User: The target is a chorismate mutase domain-containing protein from Planctomycetota: MLCGYNQAPWSCFCPTQPNSKMPRTADQILEESFLDVRAKLLAVAATLDRIDRAAEQTGGLSEAQVNRRAQVDAAIEICVGDGPDRAEKLQRLFSRTYQPEWRTTMHL

The starting nanobody is: QVKLQESGGGLVQPGESLTLSCAVSVRVDSLVALGWYRQAPGKQREMVASIFKFGTIAYLDSVKGRFTVSRDNTKNTVKLQMNSLKPEDTAIYYCNAIQLEDVRLYTYWGQGTQVTVSS

The predicted pose of the binder on its target:
């Protein structure tokens, strides 16, 4: 039913089509991205399992892989932590060359 | 800051066993990696064994099958069981930890414990 005759164009709030630039809700993001997140997590888990199975046969990783494996585990730890800066932290972690010493204070 | 204190080194005969232990000042399950390095006179420090936070282990080839690294989350220790010791295992053994702080990995070292296998 039409509102009263005393309308002004901006004061009659008929819903128009949603603005496609409105931010997605958290629910929308999760629904749209769930299968992609699941696939990426499965790929990571499967790779780690393959490494573990191979390491059982060969007696473990070599020293050459210590830094690389430490970065993988650090990345997992960042993802377990609170947001909303997880992705930024990962970019910073992986954009650095491994730095084995902070300071050599414990070295004496 | 992570403090590491080794114990258990000593003089042994070839074929004997030793257990090294390292007391850690933070929860061992909070560290990205824990393990043992060694340095013999005139040689570079080399990784002997490392445990990563999420389960994988690394070993030096020459110690595979003889040495076993383990951690104890209750006692906050990492141990190195060294079996079938050989003269070439003679070295100072250092406890080592890698900690993630924000987005940086920091390495910490203990003071070392001497292991001597008589020739």
């Amino acid at each position: 039913m039409l509102c009263g005759y005393n309308q002004a164009p901006w004061s009659c709030f008929c819903p128009t089509q949603p603005n496609s630039k409105m931010p997605r809700t958290a629910d929308q993001i999760l629904e749209e991205s769930f299968l992609d997140v699941r696939a990426k997590l499965l790929a990571v888990a499967a790779t780690l399992d393959r490494i573990d199975r191979a390491a059982e046969q060969t007696g473990g990783l070599s020293e050459a892989q210590v830094n690389r494996r430490a970065q993988v585990d650090a990345a997992i730890e960042i993802c377990v932590g609170d947001g909303p800066d997880r992705a930024e932290k990962l970019q910073r972690l992986f954009s650095r060359t491994y730095q084995p010493e902070w300071r050599t204070t414990m070295h004496l | 800051q992570v403090k590491l204190q080794e114990s258990g080194g000593g003089l042994v005969q070839p074929g004997e066993s030793l257990t090294l232990s390292c007391a850690v000042s933070v929860r061992v399950d909070s560290l990205v990696a824990l393990g043992w390095y060694r340095q013999a006179p005139g040689k570079q420090r080399e990784m002997v064994a490392s445990i990563f936070k999420f389960g994988t282990i690394a070993y030096l080839d020459s110690v595979k099958g003889r040495f076993t690294v383990s951690r104890d989350n209750t006692k906050n220790t990492v141990k190195l069981q060294m079996n079938s010791l050989k003269p070439e295992d003679t070295a100072i053994y250092y406890c080592n930890a890698i900690q993630l702080e924000d987005v940086r990995l920091y390495t910490y070292w203990g003071q070392g414990t001497q292991v001597t296998v008589s020739s």

Where does it sit?

Advisor: Numbering each chain sequentially, without an antibody scheme, it lies along the target helix running from E63 to I78. CDR1 and CDR2 cover target A70 and its neighbors, CDR2 also meets the loop at L61, and CDR3 reaches K89, R92 and R96. All structures and binding changes here are computed, with each outcome reflecting how a variant's predicted interface is rated rather than any measurement.

User: The first trial is R104F, in CDR3. The arginine lies against target R96, positive beside positive. What happens?

Advisor: Predicted binding is essentially unchanged, and the starting design remains the incumbent. F104 still leans on R96, so the like charges probably cost little.

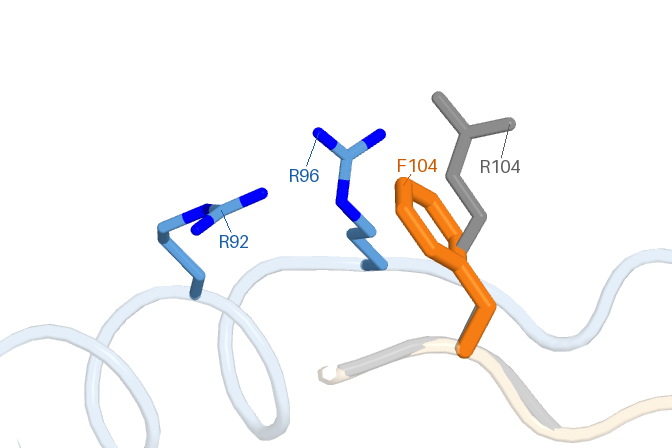
R104F near target R92 and R96, with the old side chain gray, the new one orange and target residues blue. Throughout, dashed lines are the polar contacts of just the one model drawn; the text counts only contacts that most of the models share.

User: What about L105F? This CDR3 leucine touches target A70.

Advisor: The modelled interface deteriorates, so the edit is dropped. The ring adds target Q71, A74 and Y98, but binder V32 loses target A74 and binder M47 its backbone hydrogen bond to E63. The extra bulk may unsettle contacts elsewhere in this design.

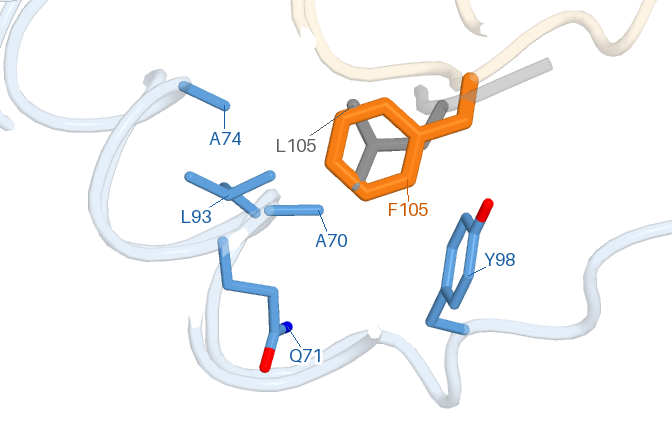
L105F with target A70, Q71, A74, L93 and Y98.

User: And F52L, in CDR2, where the ring rests on target V66, R69 and A70?

Advisor: Predicted affinity falls sharply, and F52 stays. The variant has no reliable placement on the target. Leucine is hydrophobic too, but probably cannot replace a broad, flat ring spanning neighboring helical turns.

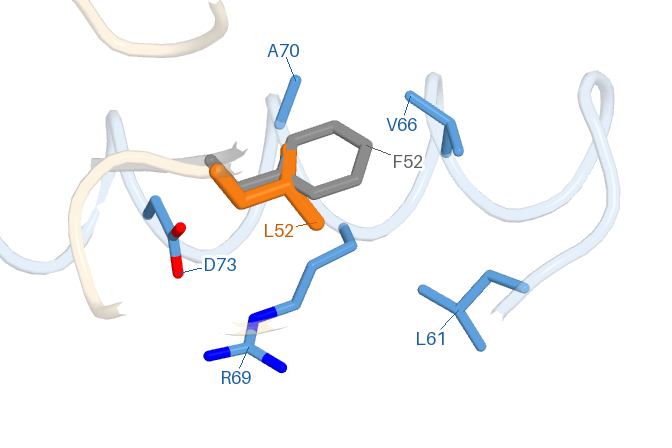
F52L with target L61, V66, R69, A70 and D73.

User: A33V changes a CDR1 alanine with no consistent target contact. How does it fare?

Advisor: The modelled interface improves, making this the incumbent. V33 reaches target A70, plausibly filling a gap above that small side chain. CDR3 also gains contacts with target E101 and R103, so local packing may not be the whole explanation.

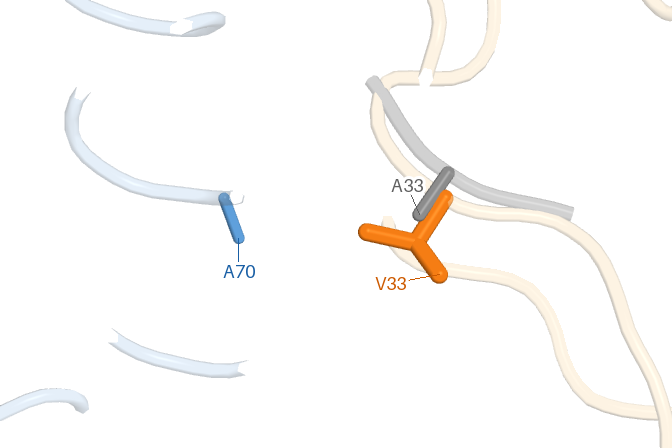
A33V beside target A70.

User: Next is F54N, in CDR2. The ring sits against target D73 and I76, and its backbone hydrogen-bonds to D73.

Advisor: This is expected to be a weaker binder and is set aside. N54 only grazes target R69, and the nanobody shifts. A small polar amide presumably cannot cover I76 as the ring does.

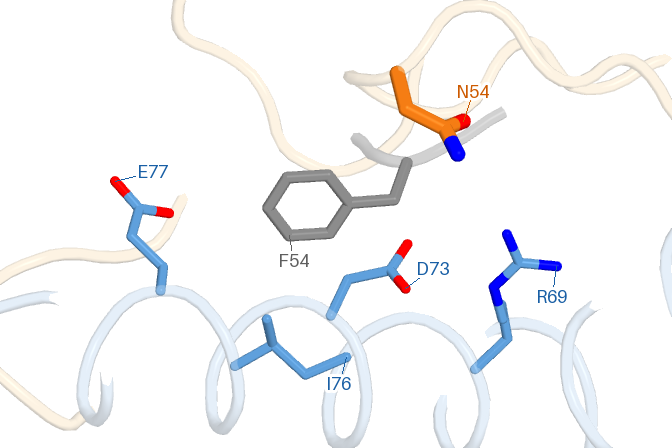
F54N with target R69, D73, I76 and E77.

User: What does L100G do? This CDR3 leucine nestles against target A74, E77 and I78.

Advisor: It is predicted to be severely damaging, so the incumbent stands. G100 makes no lasting contact, and binder D102 trades its salt bridge with target R92 for one with K89. Glycine likely leaves a nonpolar patch bare and loosens the loop.

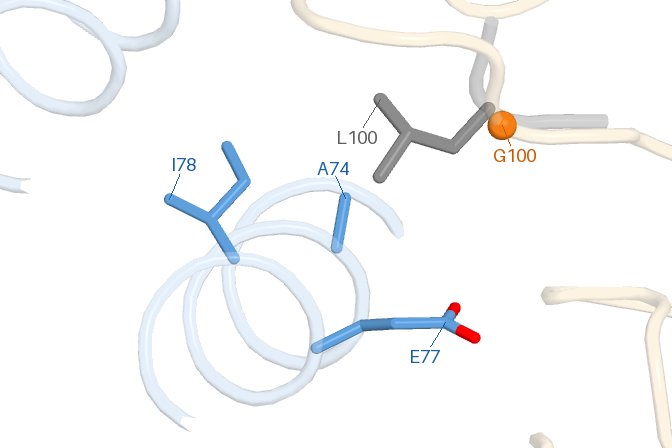
L100G with target A74, E77 and I78.

User: And L100K, replacing that same leucine?

Advisor: Predicted binding is reduced, and leucine is retained. K100 touches target A74 and forms a salt bridge with E77, but misses I78. An exposed charge pair apparently does not compensate for lost hydrophobic packing.

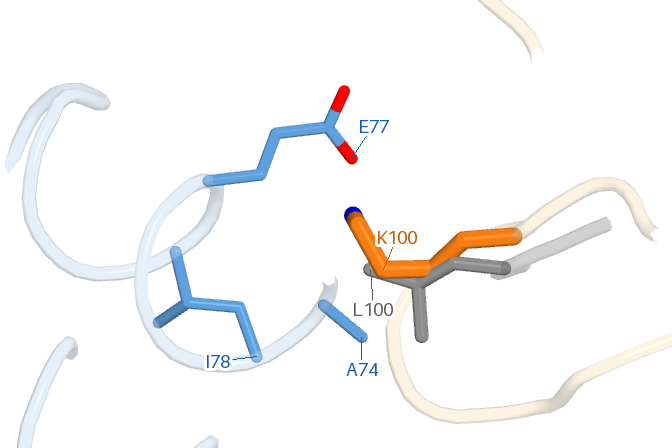
L100K with target A74, E77 and I78.

User: Now T107R, in CDR3. The threonine hydrogen-bonds to target Y98, touches P100 and pairs backbones with target E101.

Advisor: Predicted affinity falls, and the edit is discarded. Those contacts give way to glancing ones with target N67, W102 and R103. Arginine may be too long here, or poorly suited to the positive R103 nearby.

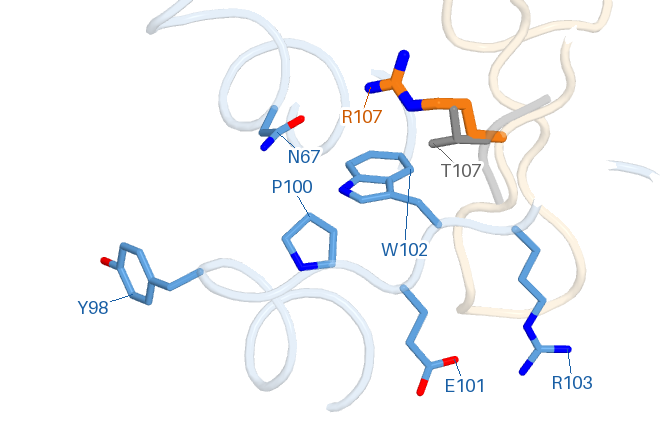
T107R with target N67, Y98, P100, E101, W102 and R103.

User: How about V32I, in CDR1? The valine contacts target A70.

Advisor: The edit is predicted to be advantageous and joins A33V in the incumbent. I32 spreads over target A70, D73 and A74. Its extra carbon probably fills the space that the alanines leave on the helix surface.

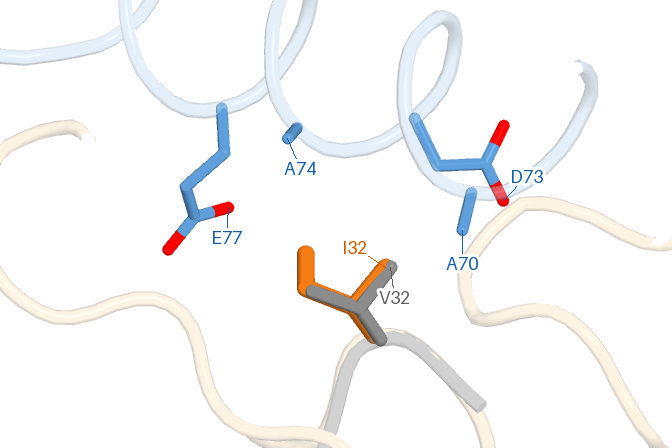
V32I with target A70, D73, A74 and E77.

User: Then T107N. In this incumbent, the threonine's backbone hydrogen-bonds to that of target R103.

Advisor: It is predicted to be tolerated, without a gain, so threonine stays. N107 just brushes target P100, E101, R103 and T104. The backbone bond seems dispensable.

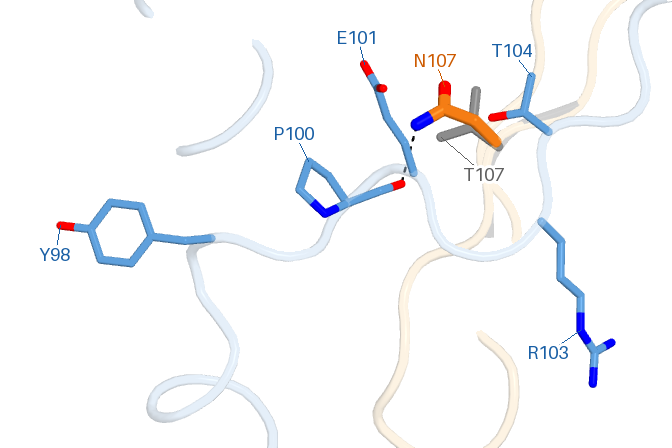
T107N with target Y98, P100, E101, R103 and T104.

User: What of F54Y? The phenylalanine covers target D73 and I76, with backbone hydrogen bonds to R69 and D73.

Advisor: Predicted affinity holds level, and the incumbent is kept. Y54 preserves those contacts and adds a hydrogen bond to target E77. That bond may offer little because water competes well for exposed polar groups.

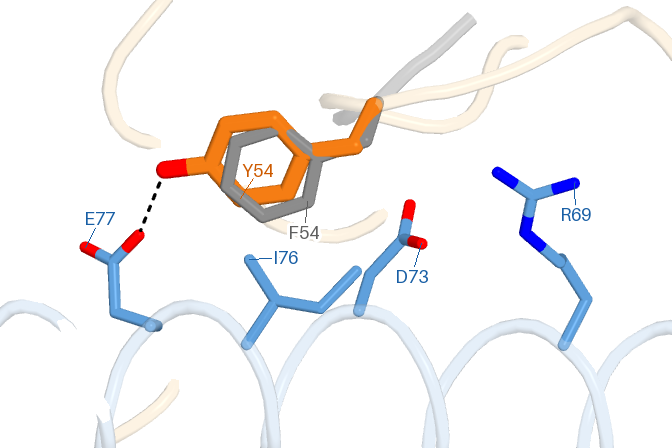
F54Y with target R69, D73, I76 and E77.

User: L105F comes up again, now on the V32I/A33V design. The leucine still touches target A70.

Advisor: This time predicted binding is about the same, and the edit is not adopted. F105 adds target Q71 and A74, while binder V33 loses A70 and binder L100 loses I78. In both trials, the ring seems to gain contacts at other residues' expense.

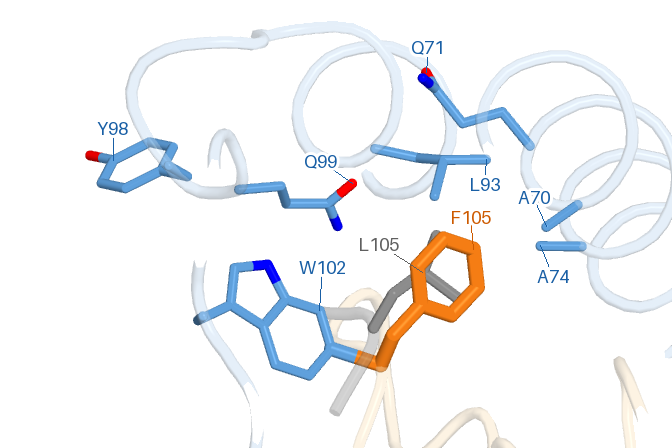
L105F with target A70, Q71, A74, L93, Y98, Q99 and W102.

User: And F54H, replacing the ring on target D73 and I76?

Advisor: The modelled interface deteriorates, so F54 remains. H54 keeps the old contacts and hydrogen-bonds to target E77, but binder L100 slips off E77 and I78. Together with the asparagine and tyrosine results, this suggests a preference for a larger, less polar ring.

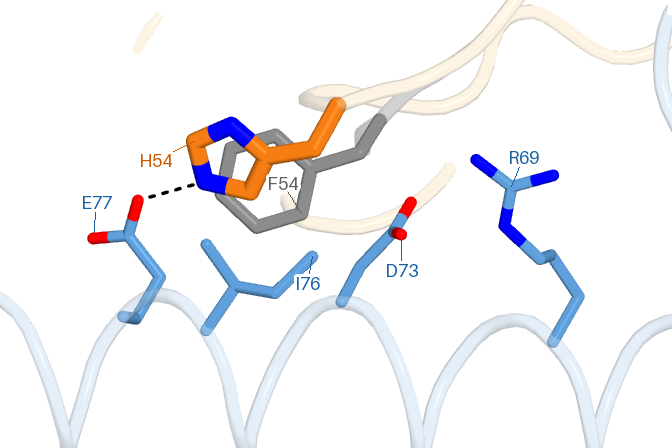
F54H with target R69, D73, I76 and E77.

User: Next is A58Y, in CDR2. The alanine touches target L61.

Advisor: This is expected to be a stronger binder and becomes the incumbent. Y58 lies against target I51, A55, L61 and R69, and hydrogen-bonds to D52 and R69. It likely fills a recess with nonpolar walls and polar partners for its hydroxyl. The nanobody also shifts, bringing its framework Y37 and R45 onto target E63, which may contribute.

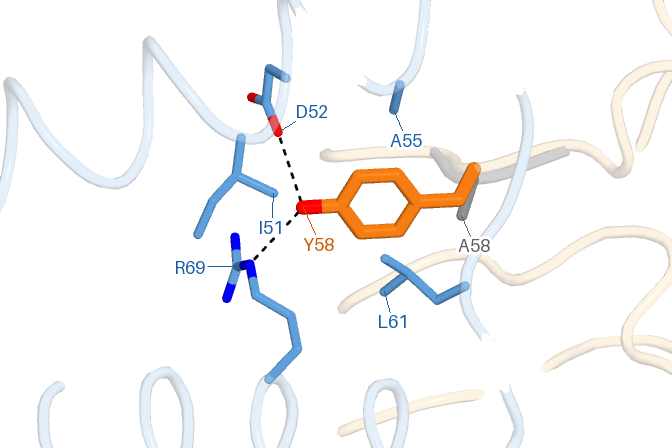
A58Y with target I51, D52, A55, L61 and R69, the old binder overlaid on the new pose.

User: What about Y108S? This CDR3 tyrosine has no persistent target contact.

Advisor: Predicted binding is unchanged, as is the incumbent. Serine does not engage the target either, so the position appears peripheral.

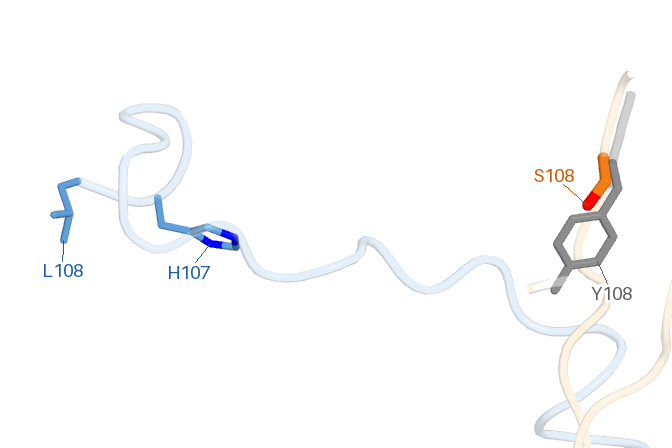
Y108S with target H107 and L108.

User: And Y106L? This CDR3 tyrosine also lacks a stable contact in the incumbent.

Advisor: The modelled interface is no better or worse, and tyrosine stays. L106 finds no regular partner, suggesting the ring contributes little in this pose.

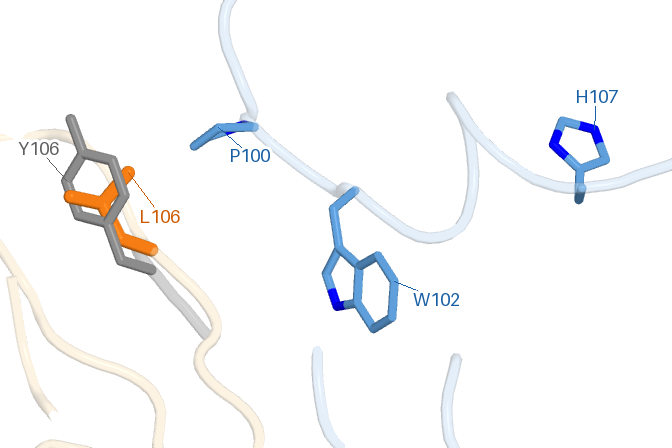
Y106L with target P100, W102 and H107.

User: T107N returns, on the design carrying A58Y. The threonine now only skims target N67.

Advisor: Again it is predicted to be tolerated, and is not carried forward. N107 hydrogen-bonds to N67, but binder Y58 loses its packing against target R69, so the changes may cancel.

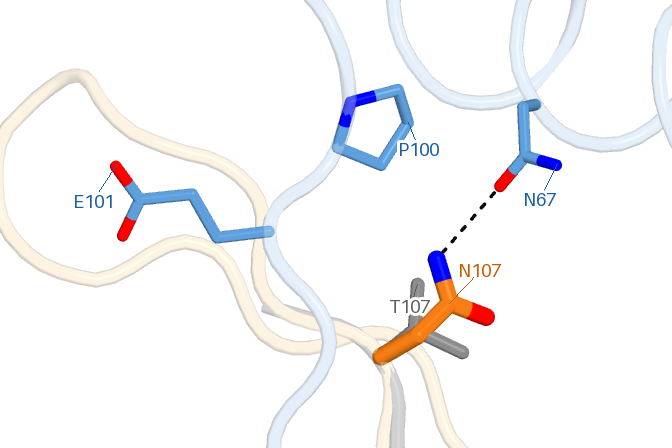
T107N with target N67, P100 and E101.

User: How does V103T do? This CDR3 valine rests on target K89 and R92.

Advisor: Predicted affinity stays about level, leaving the incumbent in place. T103 keeps both contacts and hydrogen-bonds to target R96. Its valine-like shape probably matters more than the added hydroxyl.

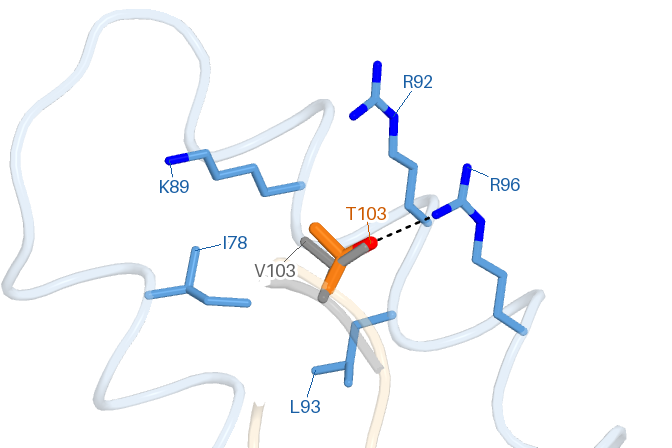
V103T with target I78, K89, R92, L93 and R96.

User: Which design is best overall?

Advisor: V32I/A33V/A58Y, which has a confidently modelled interface and is expected to be a much stronger binder than the start: QVKLQESGGGLVQPGESLTLSCAVSVRVDSLIVLGWYRQAPGKQREMVASIFKFGTIYYLDSVKGRFTVSRDNTKNTVKLQMNSLKPEDTAIYYCNAIQLEDVRLYTYWGQGTQVTVSS

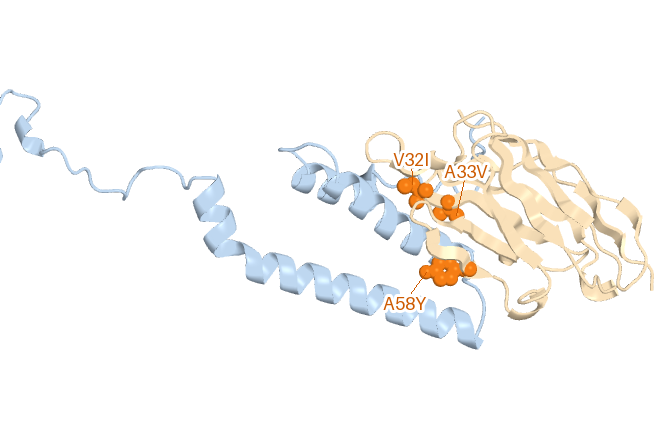
The final complex, with the target pale blue, the binder pale orange and the changed side chains as orange spheres.

User: What does this target want from a binder?

Advisor: The predictions favor close hydrophobic packing along the helix bearing target A70 and A74. That means branched side chains at binder I32 and V33, phenylalanine at 52, phenylalanine or tyrosine at 54 over target I76, and leucine at 100. They also favor tyrosine at binder 58, combining packing near target I51 and L61 with hydrogen bonds to D52 and R69. Salt bridges from binder R45, K53 and D102 to target E63, E77 and R92 surround this core, though no trial edits those residues.

The predictions argue against shrinking binder F52, putting asparagine or histidine at 54, glycine or lysine at 100, or arginine at 107. Phenylalanine at 105 is neutral at best. Binder positions 103, 104, 106 and 108 accept the edits tried, and extra hydrogen bonds at the rim bring no predicted gain on their own.